# Designing a minibinder for an AraC family regulator

The target is an AraC family transcriptional regulator from the Terrabacteria group.

Target sequence: MTLIAEIKFQEQHQQLTVIPRERSKNILAYLHKHYAEKVTINDSATAVNISPKECIRSFKKNIHQTPIEYLLNYRVEQAKKLLRHSELSITDIALRAGFSTSAYFSKIFKERVGMTLREYRQRQG

Starting binder: DDKEDIELEIMILSDPKEVLDYLKKAKRDKEVFEFLKEQYDNIESQFGVLGGSEEDFKEFEKIFKEQ

Predicted starting complex, target first:
């Protein structure tokens, strides 16, 4: 088998199958695109054409978090940016970061960041 | 094995009401419900992702306080 034939064979295999590590990257891309909206595991799995259970297992294996935990951490990081770069109200920041209630947003922010929203905004200037 | 299946069953639910219904039914099985108590924070996080209302969060909290 010549080198050229081996290269063509490898290209055909990549076109016909989705590599497991690439599935996790595609799940990440979906979560990053839709983080501010309602996100379900079923929608995420459909986006990459796998079962919901495989979506969770594959994501945990490669990212070392569940998709749910990852999404919440990502939302908190987006909220940090808004706190540093705007004077938006806490309610507006919660909404833009994808949180349905300000109460849950405040709770999860303190748990994940280790300080309140007010403390964070004051410390960041 | 059985614990992983329970985690997956809850995590694939797509609506806060479905999660609440699952938890209410799970109260009938003491061993399953004790495991779910260990998963309290993970289940709460799921309400956050699914867009749970304040009423959904309150009902979730009530389920675990009544045991």
């Amino acid at each position: 088998m010549t080198l050229i034939a081996e290269i063509k064979f490898q290209e055909q295999h990549q076109q016909l199958t989705v590599i497991p590590r690439e599935r996790s990257k595609n799940i990440l891309a979906y979560l990053h695109k839709h983080y501010a909206e309602k996100v379900t595991i079923n929608d995420s799995a459909t986006a990459v054409n796998i079962s919901p259970k495989e979506c969770i297992r594959s994501f945990k294996k490669n990212i070392h978090q569940t998709p749910i935990e990852y999404l919440l951490n990502y939302r908190v990081e987006q909220a940090k940016k808004l706190l540093r770069h705007s004077e938006l109200s806490i309610t507006d920041i919660a909404l833009r970061a994808g949180f349905s209630t300000s109460a849950y947003f405040s709770k999860i922010f303190k748990e994940r960041v280790g300080m309140t929203l007010r403390e964070y905004r004051q410390r960041q200037g | 094995d059985d614990k992983e299946d329970i985690e997956l069953e809850i995590m694939i639910l797509s609506d806060p009401k479905e999660v609440l219904d699952y938890l209410k039914k799970a109260k009938r099985d003491k061993e399953v419900f004790e495991f779910l108590k260990e998963q309290y924070d993970n289940i709460e996080s799921q309400f956050g992702v699914l867009g749970g209302s304040e009423e959904d969060f309150k009902e979730f909290e009530k389920i675990f306080k009544e045991q």

All structures and binding changes here are computed predictions, not experimental observations.

## The first helix and the far loop

Q: Binder Ile12 rests on target Pro52 and hydrogen-bonds through its backbone to target Asn42, while the backbone of binder loop residue Gly52 bonds to target Ser100. What are I12V and G52Y likely to do to binding?

A: Likely diminish it greatly. Val12 keeps Pro52 and Tyr52 meets target Tyr104, but both hydrogen bonds disappear. The loop may need glycine's flexibility, though either substitution could be responsible. The starting design remains the incumbent, the best so far and the basis for the next design.

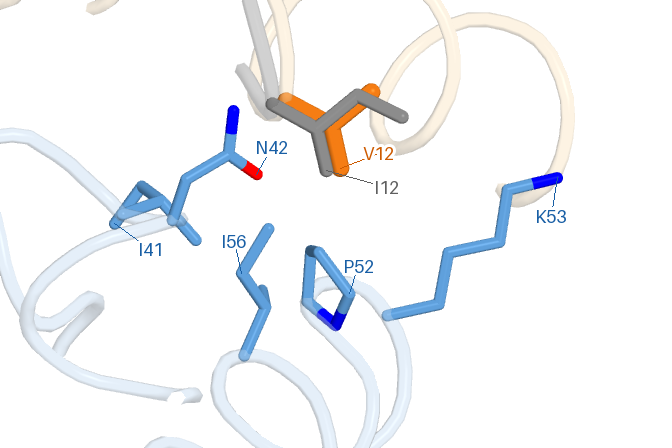
I12V near target Asn42 and Pro52, with the old side chain gray, the new one orange and target residues blue. The close-ups each come from a single predicted structure, whose polar contacts are dashed; the text counts only contacts that most of the models share.

Q: Binder Leu8 lies against target Lys53 and Ile56, Leu50 against target Thr40, and Glu54 against target Thr101. Do L8F, L50N and E54R improve binding?

A: No, predicted binding is far worse. Phe8 adds target Arg57, but Asn50 and Arg54 only graze the target. Looser packing on the two threonines may be the cost.

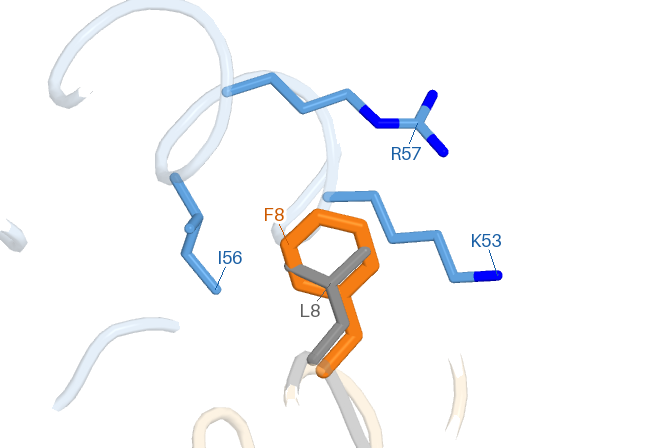
L8F beside target Lys53, Ile56 and Arg57.

Q: Binder Leu8 and Ile12 cover target Pro52, Lys53 and Ile56, and loop residue Gly51 skims target Ser100. Would L8K, I12Y and G51Y help or hurt?

A: Hurt badly, in the prediction, and no reliable bound arrangement emerges. Lysine near a positive patch and two bulky rings are all plausible causes.

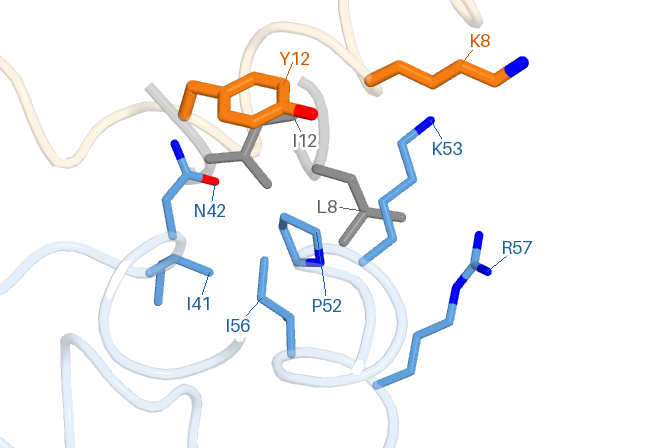
I12Y and L8K laid onto the incumbent's pose, near target Pro52, Lys53 and Ile56.

## The first and third helices

Q: Binder Asp5 brushes target Arg57. In the third helix, Glu44 contacts target Tyr104 and Lys107, while Val49 nestles among target Val39, Ile68, Leu71 and Leu72. Is it true that D5Y, E44F and V49Y would leave binding unaffected?

A: No, binding is expected to drop sharply. The binder cannot be placed with confidence. Tyrosine may be too large for valine's pocket, though its effect is not isolated.

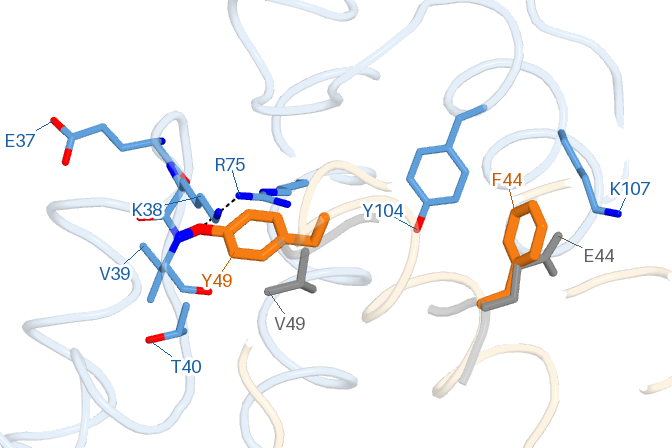
V49Y and E44F with target Val39, Arg75, Tyr104 and Lys107.

Q: In the binder's first helix, Glu4 forms a salt bridge with target Arg57, Glu7 grazes target Lys60, and Leu8 covers target Lys53 and Ile56. What are E4P, E7M and L8F likely to do?

A: Likely weaken binding. Pro4 and Met7 make no lasting contact, and Phe8 reaches target Pro52 as binder Ile12 loses it. The ring may crowd its neighbor, and proline may disturb the helix.

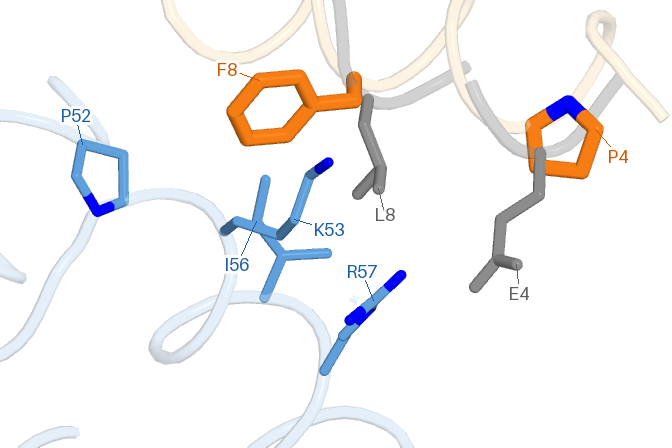
L8F and E4P near target Pro52, Lys53, Ile56 and Arg57.

Q: The binder's own Asn42 and Phe47, in its third helix, have no stable target contact. Do N42L and F47I make it bind better?

A: Yes, predicted binding goes up, and this design becomes the incumbent. Leu42 lightly touches target Thr66 and Ile68, Ile47 stays out of contact, and binder Gly48 loses a backbone hydrogen bond to target Arg75. These contacts do little to explain the gain.

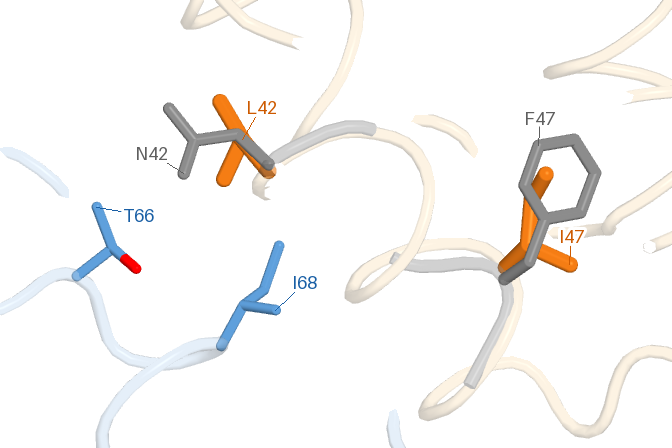
N42L and F47I with target Thr66 and Ile68.

## Away from the interface

Q: Lys25, in the binder's second helix, has no consistent partner on the target. Would K25E help or hurt?

A: Neither, really, by prediction. Glu25 also finds no partner, probably because it lies too far away. The substitution is not kept.

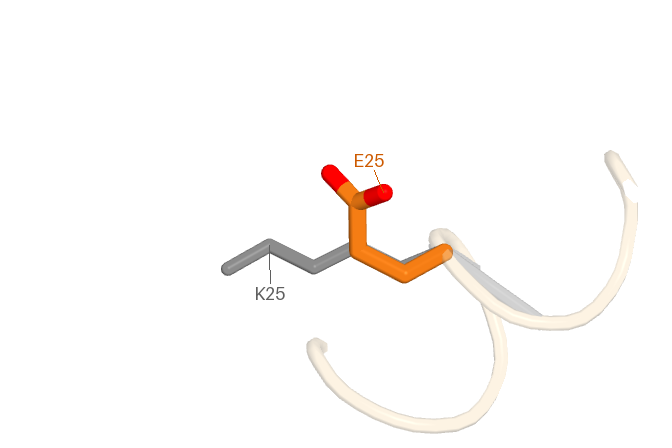
K25E, with no target residue close enough to draw.

## The central pocket and the interface edges

Q: Binder Leu42 brushes target Thr66 and Ile68, and Ser45 skims a target surface including Leu72 and Tyr104. Is it true that L42Q and S45L would leave binding unchanged?

A: No, modelled binding drops. Gln42 hydrogen-bonds to target Glu69 and Leu45 meets Leu72, but binder Val49 loses the incumbent's backbone bond to target Val39. Extra bulk at position 45 may shift the helix, so that new contacts cost an existing one.

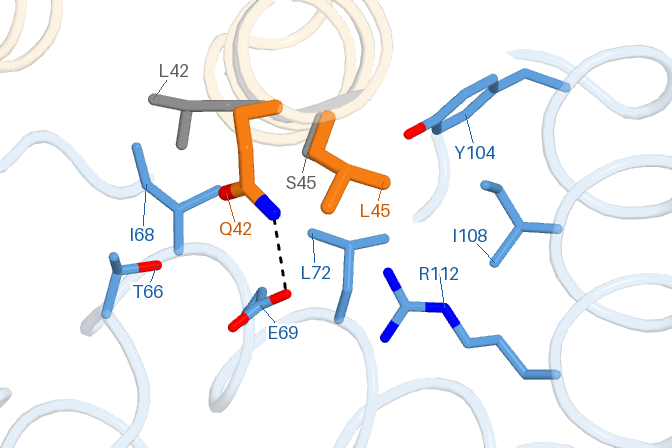
S45L and L42Q near target Ile68, Glu69, Leu72 and Tyr104.

Q: In the incumbent, binder Glu7 forms a salt bridge with target Lys60. What is E7W likely to do to binding?

A: Likely diminish it. Trp7 settles on nothing, and binder Met11 loses its packing against target Ile56 and Thr66. That disturbance may matter more than the missing bridge.

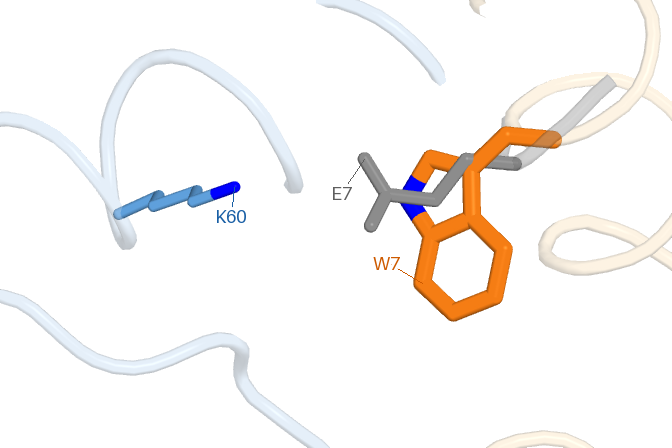
E7W beside target Lys60.

Q: Binder Val49 bonds backbone to backbone with target Val39 and touches target Ile68 and Leu71, while Glu54 rests on target Thr101. Do V49K and E54D strengthen binding?

A: No, computed binding is much worse, with no dependable placement of the binder. A long, positive lysine probably suits a pocket beside target Arg75 poorly, although E54D may contribute.

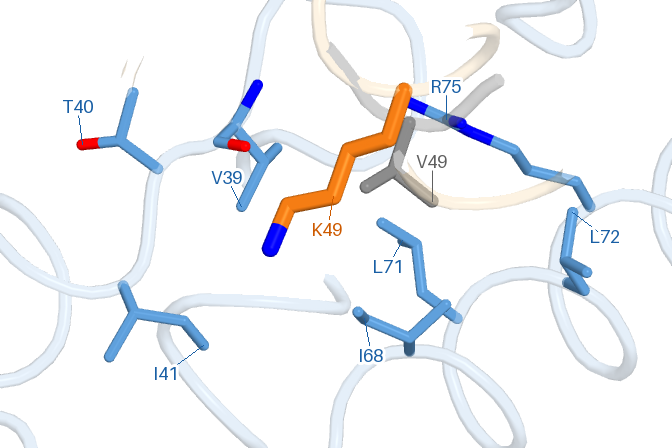
V49K among target Val39, Ile68, Leu71 and Arg75.

Q: Gly48, in the binder's third helix, just reaches target Arg75 and Tyr104. Would G48N help or hurt?

A: Help, according to the prediction. Asn48 lies against Tyr104 and hydrogen-bonds to both the backbone and side chain of target Ser100. Its small amide appears to fill a gap while satisfying polar groups. This design becomes the incumbent.

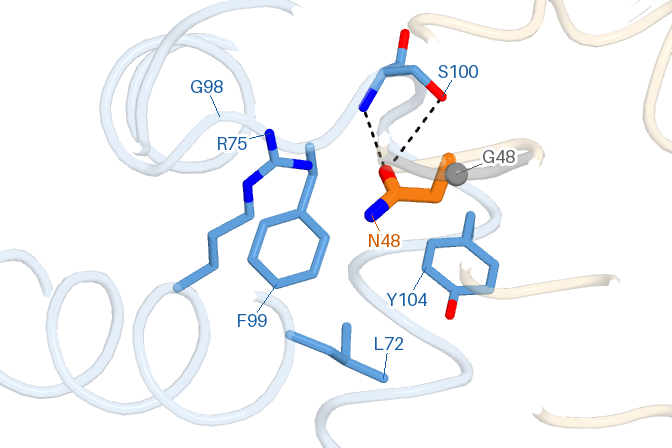
G48N near target Arg75, Ser100 and Tyr104.

Q: Binder loop residue Ser53 grazes target Thr101. Is it true that S53T would leave binding unaffected?

A: Yes, predicted binding is essentially unaffected. Thr53 makes the same faint contact, so its added methyl seems to offer little. The incumbent keeps serine.

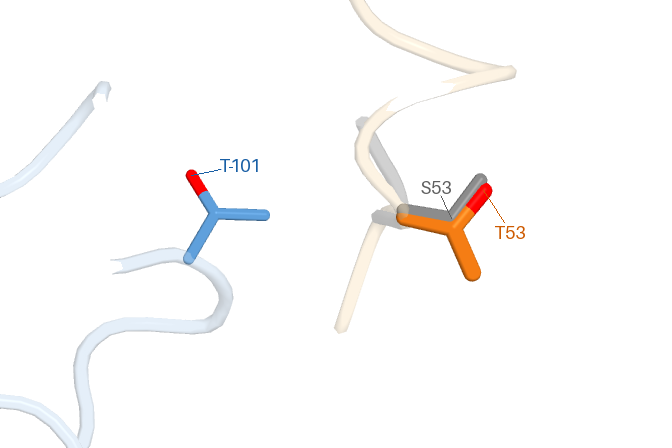
S53T beside target Thr101.

Q: Binder Glu7 pairs with target Lys60, Leu8 covers target Lys53 and Ile56, and Ser45 now hydrogen-bonds to target Tyr104. What are E7L, L8M and S45A likely to do to binding?

A: Likely enhance it, and all three enter the incumbent. Met8 extends its packing to target Arg57. Leu7 has no lasting contact, but binder Glu4 takes over Lys60. Ala45 touches only lightly, binder Leu42 gains target Glu69, and Asn48 loses its bond to the side chain of target Ser100. Flexible methionine and compact alanine may seat the helices better, but no substitution can be credited alone.

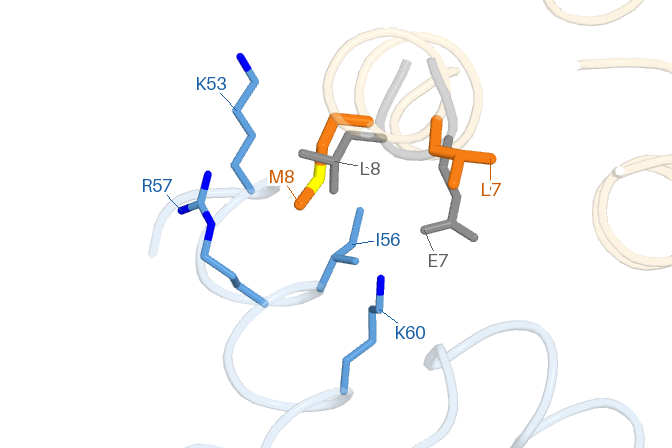
L8M and E7L with target Lys53, Ile56, Arg57 and Lys60.

Q: Binder Val49 sits against target Val39 and Leu71, with a backbone bond to the former, and Leu50 rests on target Thr40. Do V49R and L50F improve binding?

A: No, predicted binding falls steeply, and the bound arrangement is uncertain. As with tyrosine and lysine, a large residue at position 49 is a likely cause, and target Arg75 may repel another arginine.

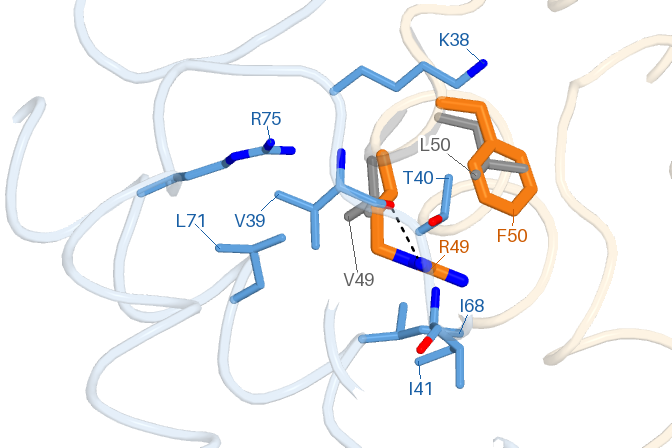
V49R and L50F near target Val39, Thr40, Leu71 and Arg75.

## The Tyr104 surface and its neighbors

Q: Binder Glu4 pairs with target Lys60, and Met8 covers target Lys53, Ile56 and Arg57. Binder Asn48 touches target Phe99 and Tyr104 and bonds to the target's Ser100 backbone. Would E4D, M8D and N48L help or hurt?

A: They are expected to hurt. Asp4 loses the bridge, and Asp8 trades broad packing for a salt bridge with Arg57. Leu48 contacts target Leu72, Tyr104 and Ile108, but its side chain cannot hydrogen-bond. Position 8 may favor nonpolar chemistry and position 48 polar, though their effects are entangled here.

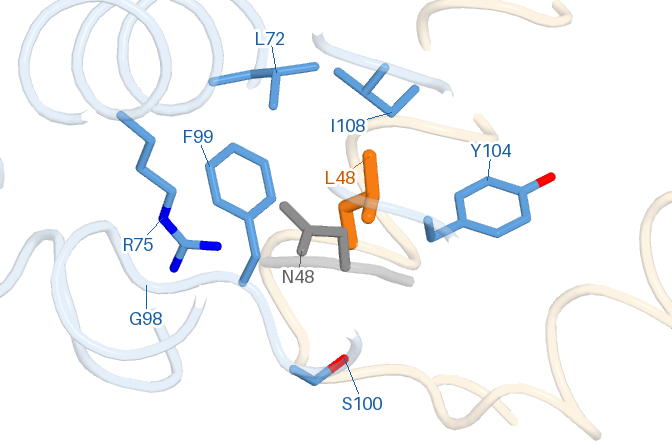
N48L among target Leu72, Ser100, Tyr104 and Ile108.

Q: Binder Leu50 rests on target Thr40, and Phe57, in the fourth helix, spans target Thr101 and Tyr104. Is it true that L50N and F57L would make no difference?

A: No, binding is predicted to drop. Asn50 only skims the target and Leu57 keeps just Tyr104. Despite some gains elsewhere, binder Met11 and Gln46 lose target Ile68. Both designs containing L50N also lose the backbone bond from binder Ser14 to target Lys38, suggesting that leucine supports this edge.

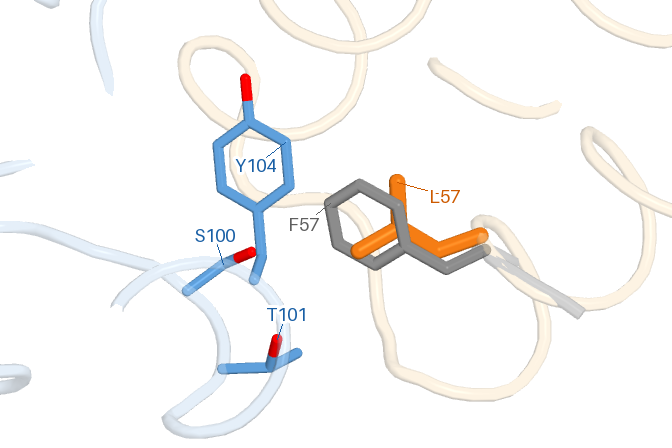
F57L near target Ser100, Thr101 and Tyr104.

Q: Binder Glu44 lies on target Tyr104 and forms a salt bridge with target Lys107, while Val49 sits against target Val39 and Leu71. What are E44M and V49D likely to do to binding?

A: Likely very little, so the incumbent stays. Met44 packs against both of glutamate's partners. Asp49 keeps the backbone bond to Val39 and gains a salt bridge with target Arg75, while binder Asn48 adds hydrogen bonds. These gains may offset the lost pocket packing and the polar contacts lost at binder positions 4, 14 and 44.

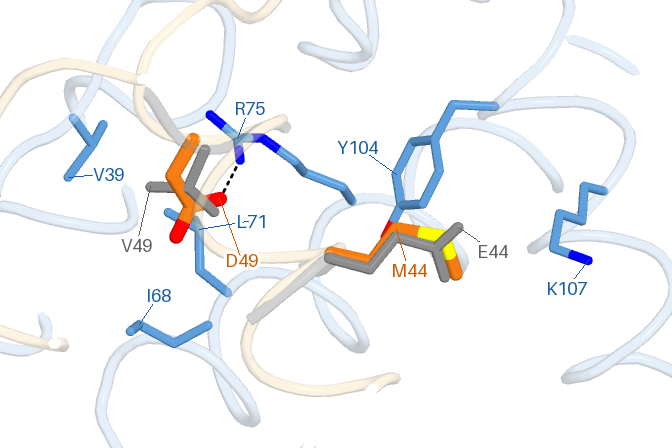
V49D and E44M with target Val39, Arg75, Tyr104 and Lys107.

## The whole interface

The best design carries E7L, L8M, N42L, S45A, F47I and G48N. It is predicted to bind far better than the starting design, and its interface is modelled with confidence.

Final binder: DDKEDILMEIMILSDPKEVLDYLKKAKRDKEVFEFLKEQYDLIEAQINVLGGSEEDFKEFEKIFKEQ

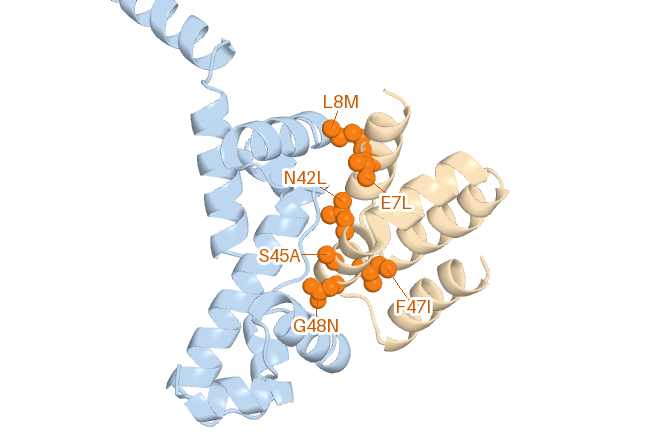
The final complex, with the target pale blue, the binder pale orange and side chains that differ from the start as orange spheres.

Along the binder's first helix, the predictions favor nonpolar, nonaromatic side chains: Met8, Met11 and Ile12 cover the target surface around Pro52, Ile56 and Ile68. At the margins, binder Glu4 pairs with target Lys60, and Ser14 hydrogen-bonds to target Lys38 and Asn42.

In the third helix, they favor a small residue at 45, leucines at 42 and 50, and asparagine at 48, which reaches target Ser100 and is the only substitution to improve predicted binding on its own. Position 49 appears to need a compact side chain and its backbone bond to target Val39. Valine fits, and aspartate is tolerated alongside E44M. Binder Gln46 adds packing on target Ile68, while binder Glu44, Gly52, Glu54 and Phe57 hold the target's stretch from Ser100 to Lys107.

The predictions disfavor large or positive residues at binder position 49, bulky rings at 7, 8 or 52, and asparagine at 50. Apart from E7W, these warnings are inferred from designs with several substitutions at once.